# Editing a minibinder against a Saccharomonospora polyketide cyclase family protein

The starting design was a 71-residue minibinder set against a strand and a neighboring helical surface of its target, a Saccharomonospora protein of the polyketide cyclase / dehydrase and lipid transport family (possibly a single domain of it). All structures and outcomes here were predicted by computer, and none was measured at the bench.

Target: MITITHTQTVGASPDQWEHCLERLERKARAPMGFVPAIVGCSVLAEYDDGFLRRIELPDGTRLRERVFVHSADHFVFDQVDDPDLTAIENRLTVSEGEIRFTIRVTLSAKGTERAFGDVEWFRGTHDYFGSTVESIVAGLAAHRD

Starting binder: MRKFPPDSILSVVLDLPPAGPGDPPRTHRITRRGVDDPDRLVRFARRAAAILERRYGPVERITIQRVYERL

Co-folded model of the target and the binder:
């Protein structure tokens, strides 16, 4: 099983921790503006431990994600409709006086085999989530306007 | 294709089963600075996993980890 992680410093001081948490939740419910590839999002259902969302990609693809909110700094997006991905995690941490954001992507068994056999797919997938983390961090670090 | 910052750290982490009951899990990490070629890392990880599996048993997890230093 292959897992991909990208970690980047948000650049916000620890005094901005609550701001980053609020923005992380806002991103989970309305990712447009944080995640460039998401052009639409609807929350379809609410649960005690999270929610079900449906995102729309630019090509019209619609994907459901079962979102688990483990804590205000830890979201897991189970991939209901993706045969190659099992889950995407978002996590905020404080390390050495800095706020850091991590995306962790867990490949399915099928996605793991594809990563070994299709280098173009793996490179594209790895780079996509790298660009995604950069965009999310920019949104988390932004001051209120 | 977007290039990553030159100070990024790219790691391959291989998780191995415990050597026996009660033993801790084993981890091997390979770290490189400034590598911008994740597909070469996955091919390297596959080769490393094959070598390690002969000695220690099946590799349980392969993590391709990228850490960006401050922007």
């Amino acid at each position: 099983m292959i897992t991909i992680t990208h970690t980047q410093t948000v650049g916000a001081s620890p005094d901005q921790w609550e701001h980053c948490l609020e923005r992380l939740e806002r991103k989970a419910r309305a990712p447009m503006g944080f995640v460039p590839a998401i052009v639409g999002c609807s929350v379809l259902a609410e649960y005690d431990d999270g929610f079900l969302r449906r995102i729309e990609l630019p090509d019209g693809t619609r994907l459901r994600e079962r979102v688990f909110v483990h804590s205000a700094d830890h979201f897991v997006f189970d991939q209901v409709d993706d045969p190659d991905l099992t889950a995407i995690e978002n996590r905020l941490t404080v390390s050495e006086g800095e706020i850091r954001f991590t995306i962790r992507v867990t490949l399915s068994a099928k996605g793991t085999e594809r990563a070994f056999g299709d280098v173009e797919w793996f490179r594209g997938t790895h780079d996509y989530f790298g660009s995604t983390v950069e965009s999310i961090v920019a949104g988390l670090a932004a001051h209120r306007d | 294709m977007r290039k990553f910052p030159p100070d990024s750290i790219l790691s391959v982490v291989l998780d191995l089963p415990p050597a026996g009951p009660g033993d801790p899990p084993r981890t091997h990490r390979i770290t490189r600075r400034g590598v911008d070629d994740p597909d070469r890392l996955v091919r390297f990880a596959r080769r490393a996993a094959a070598i390690l599996e002969r000695r220690y048993g099946p590799v349980e997890r392969i993590t391709i980890q990228r850490v960006y230093e401050r922007l």

The binder's third strand paired with the target's N-terminal strand through backbone hydrogen bonds from binder Ile62, Ile64, Arg66 and Tyr68. Its first helix laid Pro38, Asp39, Val42 and Arg46 against the target surface running from Phe116 to His126. From the binder's N-terminal loop, Phe4 reached target His6, His126, Asp127 and Gly130. Each step edited the best design so far and was compared with it.

## 1. I62S, I64L and Q65R

Together, the strand edits I62S, I64L and Q65R were strongly disfavored by the calculation, and the variant could not be placed reliably. Besides pairing with the target's strand, binder Ile62 had rested on target Phe116 and binder Ile64 on target Phe122, while binder Gln65 only grazed the target. Isoleucine's β-branched side chain suits a strand, so removing both may have weakened the pairing.

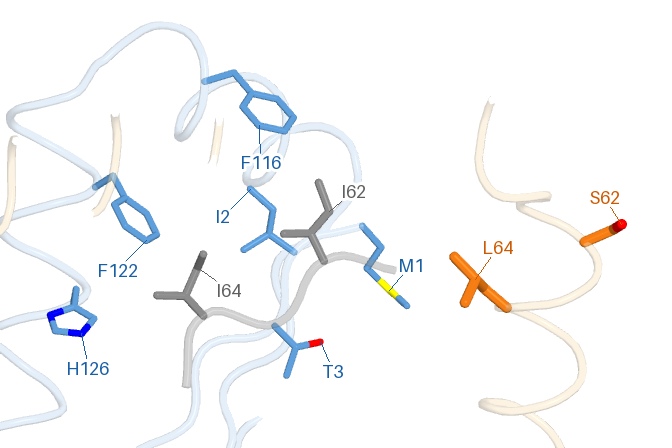
I64L and I62S, laid onto the earlier design's pose, near target Thr3, Phe116 and Phe122, with old side chains gray, new ones orange and target residues blue. Throughout, dashed lines are the polar contacts of just the one model drawn; the description keeps to bonds found in a majority of the models.

## 2. F4L, E60D and Y68L

F4L, E60D and Y68L gave a poorer predicted binder. In the binder's loop, Leu4 held none of the phenylalanine's contacts steadily. On its strand, Leu68 kept the backbone bond to target Thr7 but lost the tyrosine's hydrogen bond and packing with target His6. Binder position 60 remained marginal. Either lost ring could have contributed.

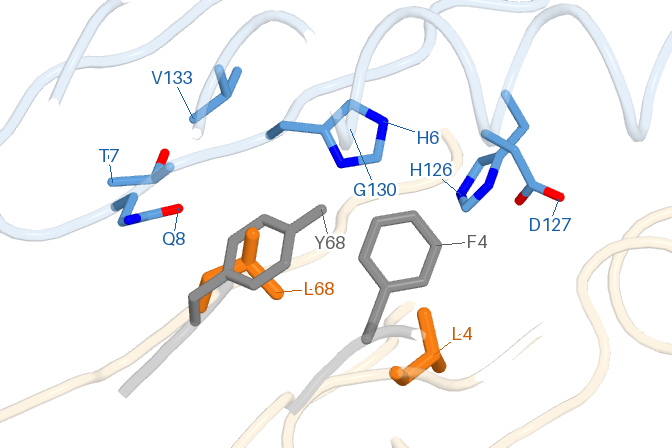
Y68L and F4L with target His6, Gln8, His126 and Asp127.

## 3. D39A

D39A, in the binder's first helix, was predicted to be helpful and was carried forward. The aspartate had touched target Val119 and formed a salt bridge with target Arg123, whereas alanine simply lay against both. Exposed salt bridges often contribute little, and a small, helix-favoring residue may have suited this spot better.

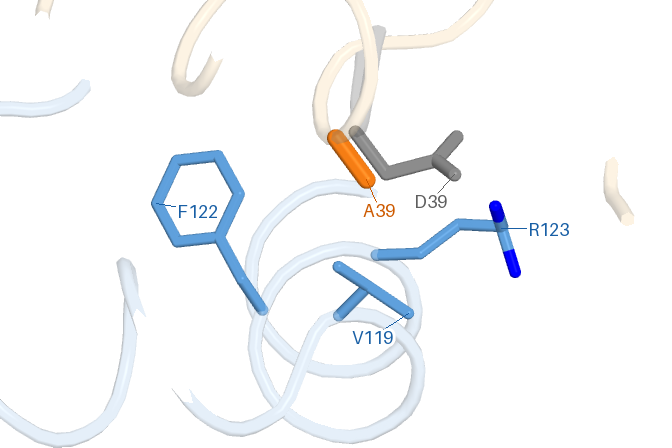
D39A beside target Val119, Phe122 and Arg123.

## 4. D37L and R70M

The loop edits D37L and R70M were expected to hurt. Binder Asp37 had formed a salt bridge with target Arg123 in the best design so far, but leucine found no lasting partner, and binder Pro38 also lost touch with that arginine. Binder Met70 gained a contact with target Thr9. The lost charge pair was a plausible cause, though it was not tested alone.

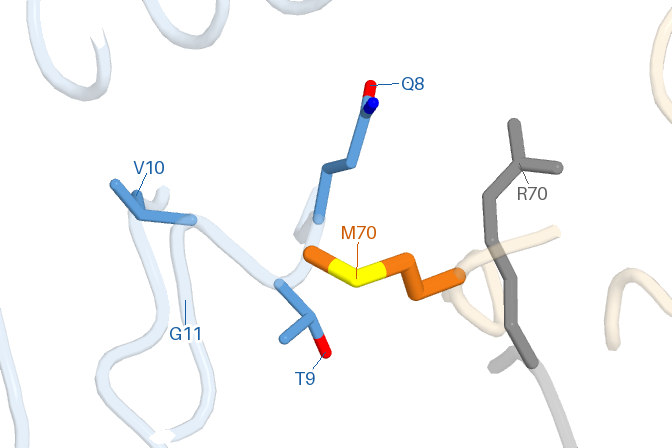
R70M near target Gln8, Thr9 and Val10.

## 5. I64W

I64W was predicted to be very harmful, leaving no dependable model of the complex. Binder Ile64 had bonded through its backbone to target Thr3 and Thr5 while its side chain met target Phe122. Tryptophan was probably a poor shape for this space between strand and helix, and here the loss belonged to a single edit.

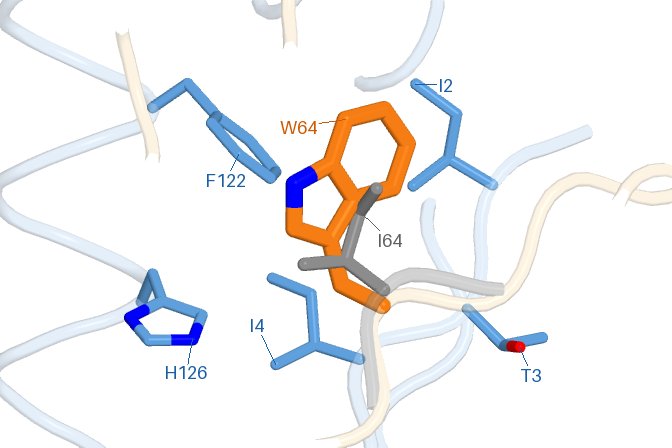
I64W among target Ile2, Ile4, Phe122 and His126.

## 6. R61A

R61A was predicted to be harmless but no improvement, and was not kept. On the binder's strand, Arg61 had touched target Thr3 while sitting near the like charge of target Arg104. Alanine only brushed target Met1. Relief from repulsion may have offset the lost contact, or neither mattered much.

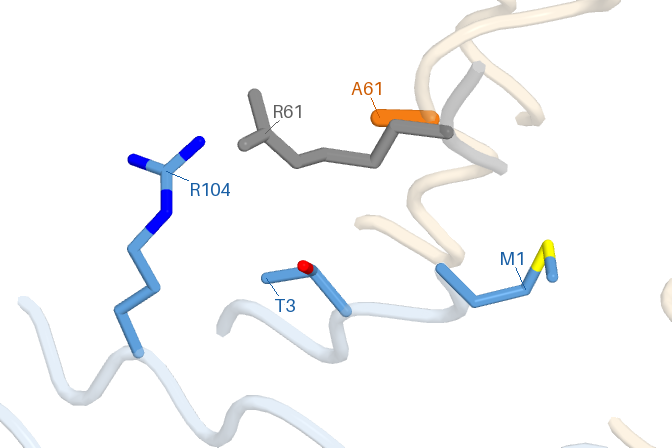
R61A with target Met1, Thr3 and Arg104.

## 7. P38D and I64L

P38D with I64L made a far poorer predicted binder, whose position on the target was uncertain. Binder Pro38 had nestled against target Phe122, Arg123 and His126, and binder Ile64 had also met Phe122. A charge beside that ring and an altered strand side chain could each have been costly.

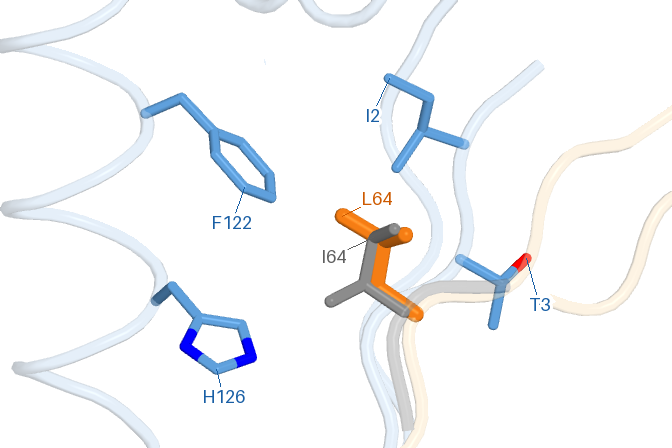
I64L near target Ile2, Phe122 and His126.

## 8. I62R, Y68L and E69I

The combination of I62R, Y68L and E69I was expected to hurt badly, and no trustworthy binding arrangement emerged. Binder Ile62 had paired with target Met1 and Thr3, and binder Tyr68 with target Thr7, its ring also reaching target His6, Gln8 and Val133. Binder Glu69 had no regular partner. Changing both ends of the paired strand may have loosened it.

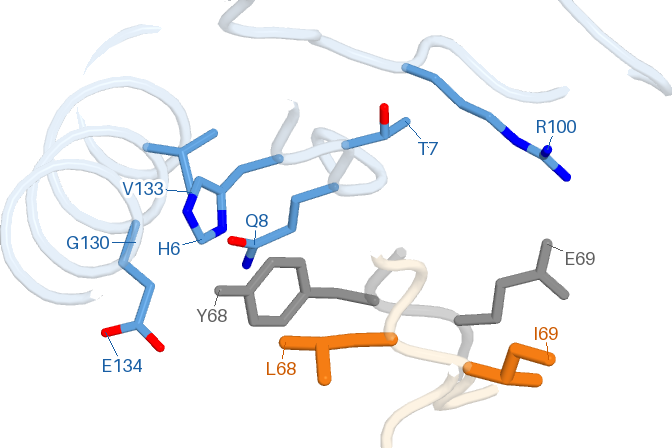
Y68L and E69I, laid onto the earlier design's pose, with target His6, Gln8, Arg100 and Val133.

## 9. Y68K

Y68K came out about even in the calculation, so tyrosine stayed. Binder Lys68 kept the backbone bond to target Thr7 and gave up contacts with target His6 and Val133, but formed a salt bridge with target Glu134. Binder Arg66 left target His126 and bonded to His6 and Glu134. These polar interactions apparently made up for the ring.

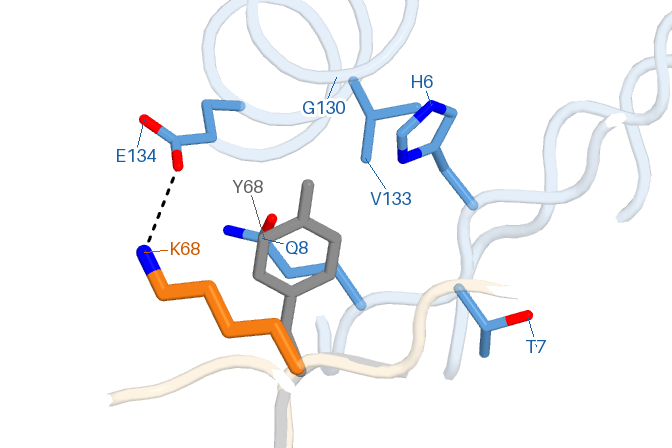
Y68K with target His6, Gln8, Val133 and Glu134.

## 10. V42I and E69P

V42I and E69P were favored by the calculation, and both entered the best design so far. In the binder's helix, Ile42 met the same target residues as valine had: Ile2, Phe116 and Phe122. Binder Pro69, like the glutamate, made no consistent contact. Fuller hydrophobic packing or a stiffer loop might have helped, but the contacts did not settle the cause.

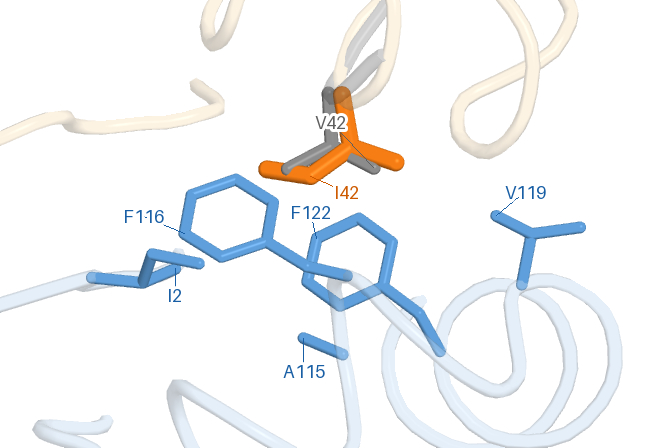
V42I among target Ile2, Phe116, Val119 and Phe122.

## 11. R46Y

R46Y, in the binder's helix, was predicted to be harmful. Tyrosine kept the arginine's contact with target Phe116 and added target Ile2. However, binder Ala39 parted from target Arg123, binder Arg43 from target Val119, and binder Tyr68 packed less against target Thr7. In this design, accommodating the ring may have shifted the rest of the interface.

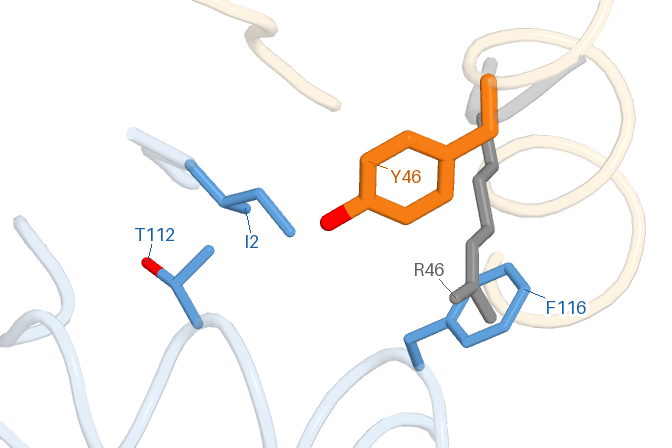
R46Y near target Ile2, Thr112 and Phe116.

## 12. R2I and Q65E

R2I and Q65E left predicted binding essentially unchanged and were set aside. In the binder's loop, Arg2 had made a hydrogen bond to target Ser131 and a salt bridge with target Glu134, while isoleucine merely leaned on target Asp127 and Ser131. Binder position 65 still only skimmed target Thr5. The arginine's polar links seemed replaceable.

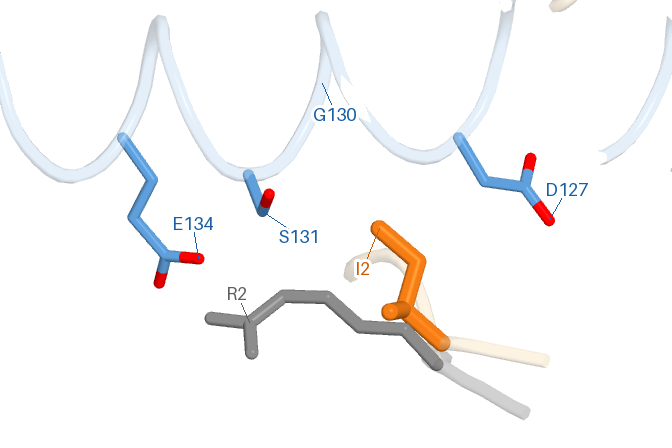
R2I with target Asp127, Ser131 and Glu134.

## 13. F4Y, P38V and A49K

F4Y, P38V and A49K produced a better predicted binder, and all were retained. Binder Tyr4 touched fewer residues than phenylalanine had, but stayed on target His126 and added a hydrogen bond to target Asp127. In the binder's helix, Val38 preserved the proline's contacts, and Lys49 reached target Phe116, which alanine had not held. The new hydroxyl and the lysine's long aliphatic stem were both plausible contributors, but neither was isolated.

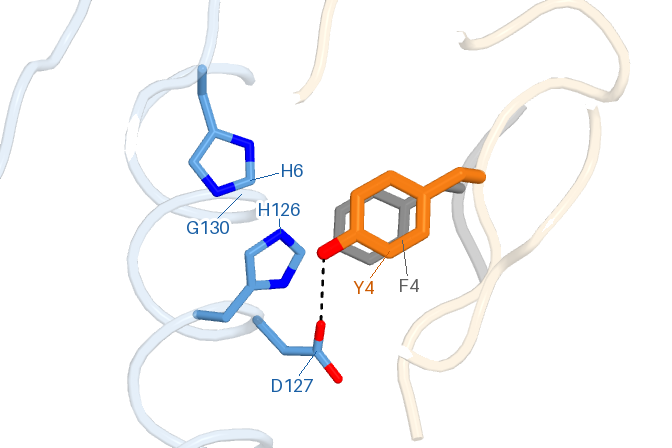
F4Y with target His6, His126, Asp127 and Gly130.

## 14. I62T, Q65R and Y68L

I62T, Q65R and Y68L were disfavored by the calculation. Binder Thr62, β-branched like isoleucine, kept the backbone bonds to target Met1 and Thr3, and binder Arg65 remained peripheral. Binder Leu68 lost the tyrosine's contacts with target His6 and Val133. Binder Arg66 gained hydrogen bonds to target His6 and Gln8, but leucine, unlike lysine, could offer no salt bridge, which may account for part of the decline.

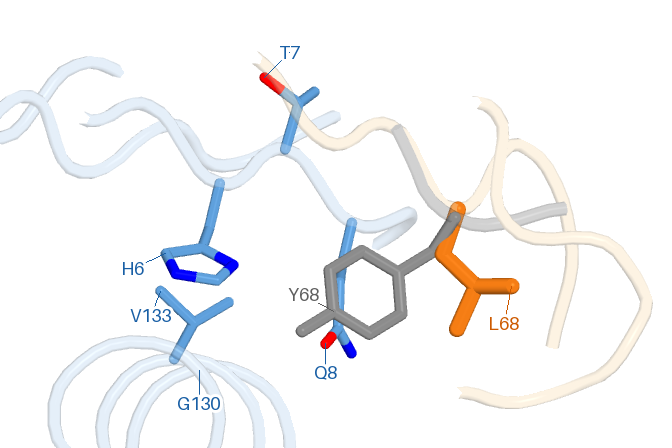
Y68L beside target His6, Gln8 and Val133.

## 15. Y4R, I62S and I64L

Y4R, I62S and I64L together were predicted to be severely harmful, and the binder's placement became unreliable. The edits removed the binder's Tyr4 ring from target His126 and Asp127 and replaced both strand isoleucines. I64L had also featured in the large losses of steps 1 and 7, making it a suspect, although it was never tried alone.

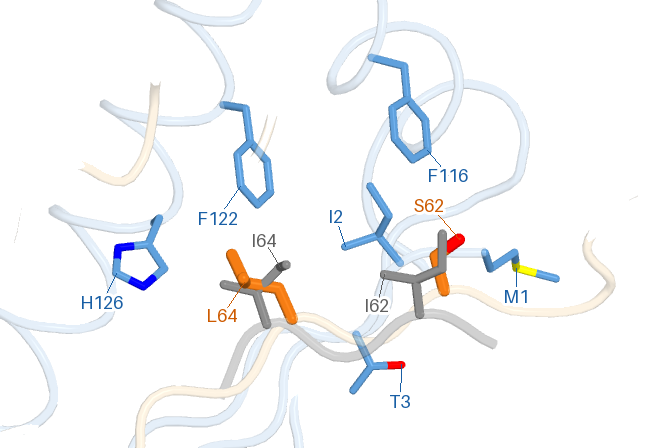
I64L and I62S near target Met1, Thr3, Phe116 and Phe122.

## 16. R46Y

R46Y, applied to the current best design, was expected to help and was kept. Tyrosine, like arginine, lay against target Phe116. Binder Lys3 gained contact with target Asp127 and binder Val67 with target Thr7, while binder Arg2 lost Asp127. The same edit had been disfavored in step 11, before the binder acquired Tyr4, Val38 and Lys49. Those changes may have let the two rings meet without disturbing the helix, though the contacts did not establish this.

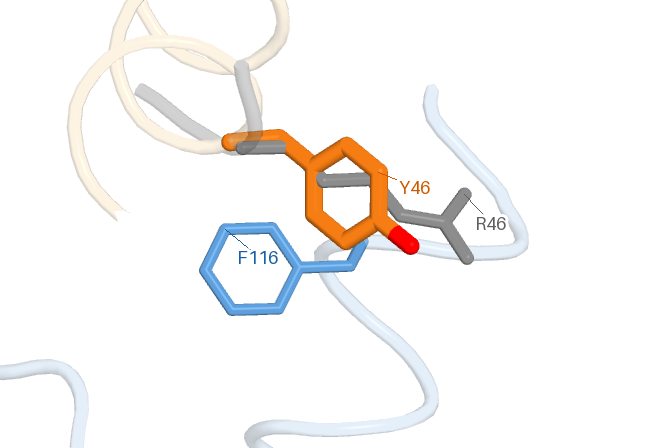
R46Y next to target Phe116.

## 17. A39Y

A39Y yielded a poorer predicted binder. Alanine had by now only skirted target Val119 and Arg123, and tyrosine made firmer contact with Val119. Despite new hydrogen bonds elsewhere, binder Ile42 lost target Phe116, and binder Tyr4 and Arg66 stopped packing against target His126. The bulky ring may have nudged the helix out of position.

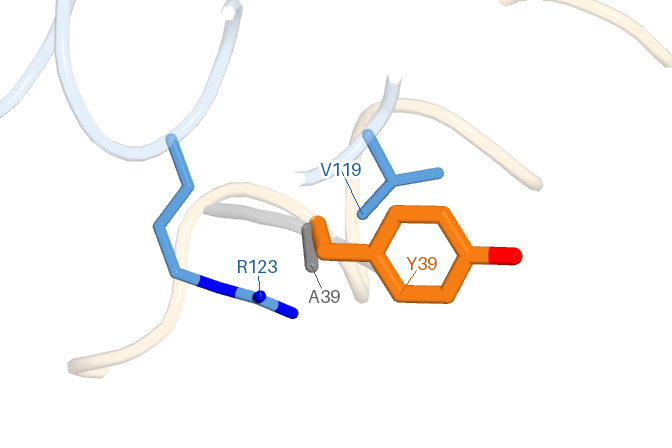
A39Y with target Val119 and Arg123.

## 18. V38Q

V38Q was expected to hurt. Binder Gln38 still touched target Arg123 and His126 and added a hydrogen bond to target Asp127, but it lost the valine's contact with target Phe122. Nonpolar cover for that ring, which proline had also supplied, was probably worth more than the new bond.

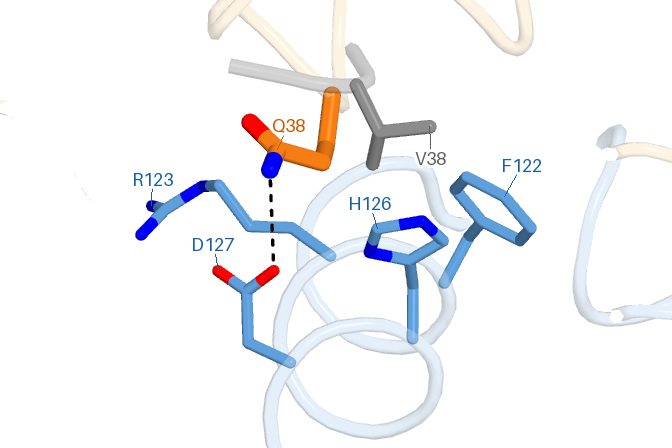
V38Q among target Phe122, Arg123, His126 and Asp127.

## 19. R43V and Y68V

R43V with Y68V was heavily disfavored by the calculation. In the binder's helix, Val43 scarcely reached target Val119, on which arginine had rested. Binder Val68 kept its links to target Thr7 and Gln8 but lost hydrogen bonds to target His6 and the backbones of target Thr9 and Gly130. Binder Tyr4 and Arg66 also shed packing contacts. Shortening both side chains probably loosened separate parts of the interface.

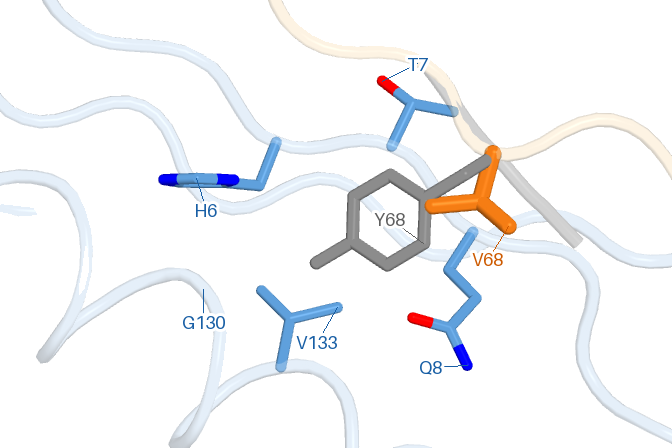
Y68V with target His6, Gln8, Gly130 and Val133.

## The final design and what the target wants

The best design overall came from step 16 and carried F4Y, P38V, D39A, V42I, R46Y, A49K and E69P. It was a far better predicted binder than the start, with a confidently modelled interface.

Final binder: MRKYPPDSILSVVLDLPPAGPGDPPRTHRITRRGVDDVARLIRFAYRAKAILERRYGPVERITIQRVYPRL

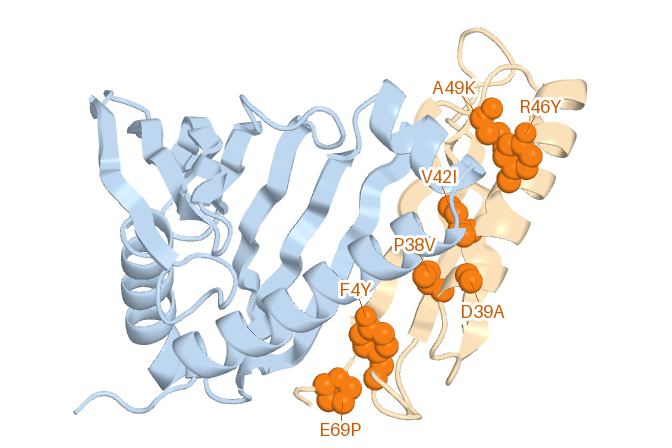
The whole final complex, with the target pale blue, the binder pale orange and side chains that differ from the start as orange spheres.

The predictions favor a binder strand paired along target Met1 to Thr9, with isoleucine at binder positions 62 and 64 and Arg66 lying against target His6 and His126. Every variant that changed position 64 suffered a large predicted loss. Binder position 68 favors a long side chain with a polar tip, tyrosine or lysine, whereas leucine and valine appeared only in disfavored combinations. Binder Arg61 appears dispensable.

Against target Phe116, Val119 and Phe122, the predictions favor compact nonpolar residues at binder positions 38 and 42, a small residue at 39, and longer side chains at 43, 46 and 49, with tyrosine at 46 helpful only in the later setting. The best design also has Asp37 facing target Arg123 and an aromatic residue at position 4 beside target His126 and Asp127. The changes to avoid, by these predictions, are bulk at binder positions 39 and 64, a polar residue at 38, and any new contact that comes at the expense of the surrounding packing.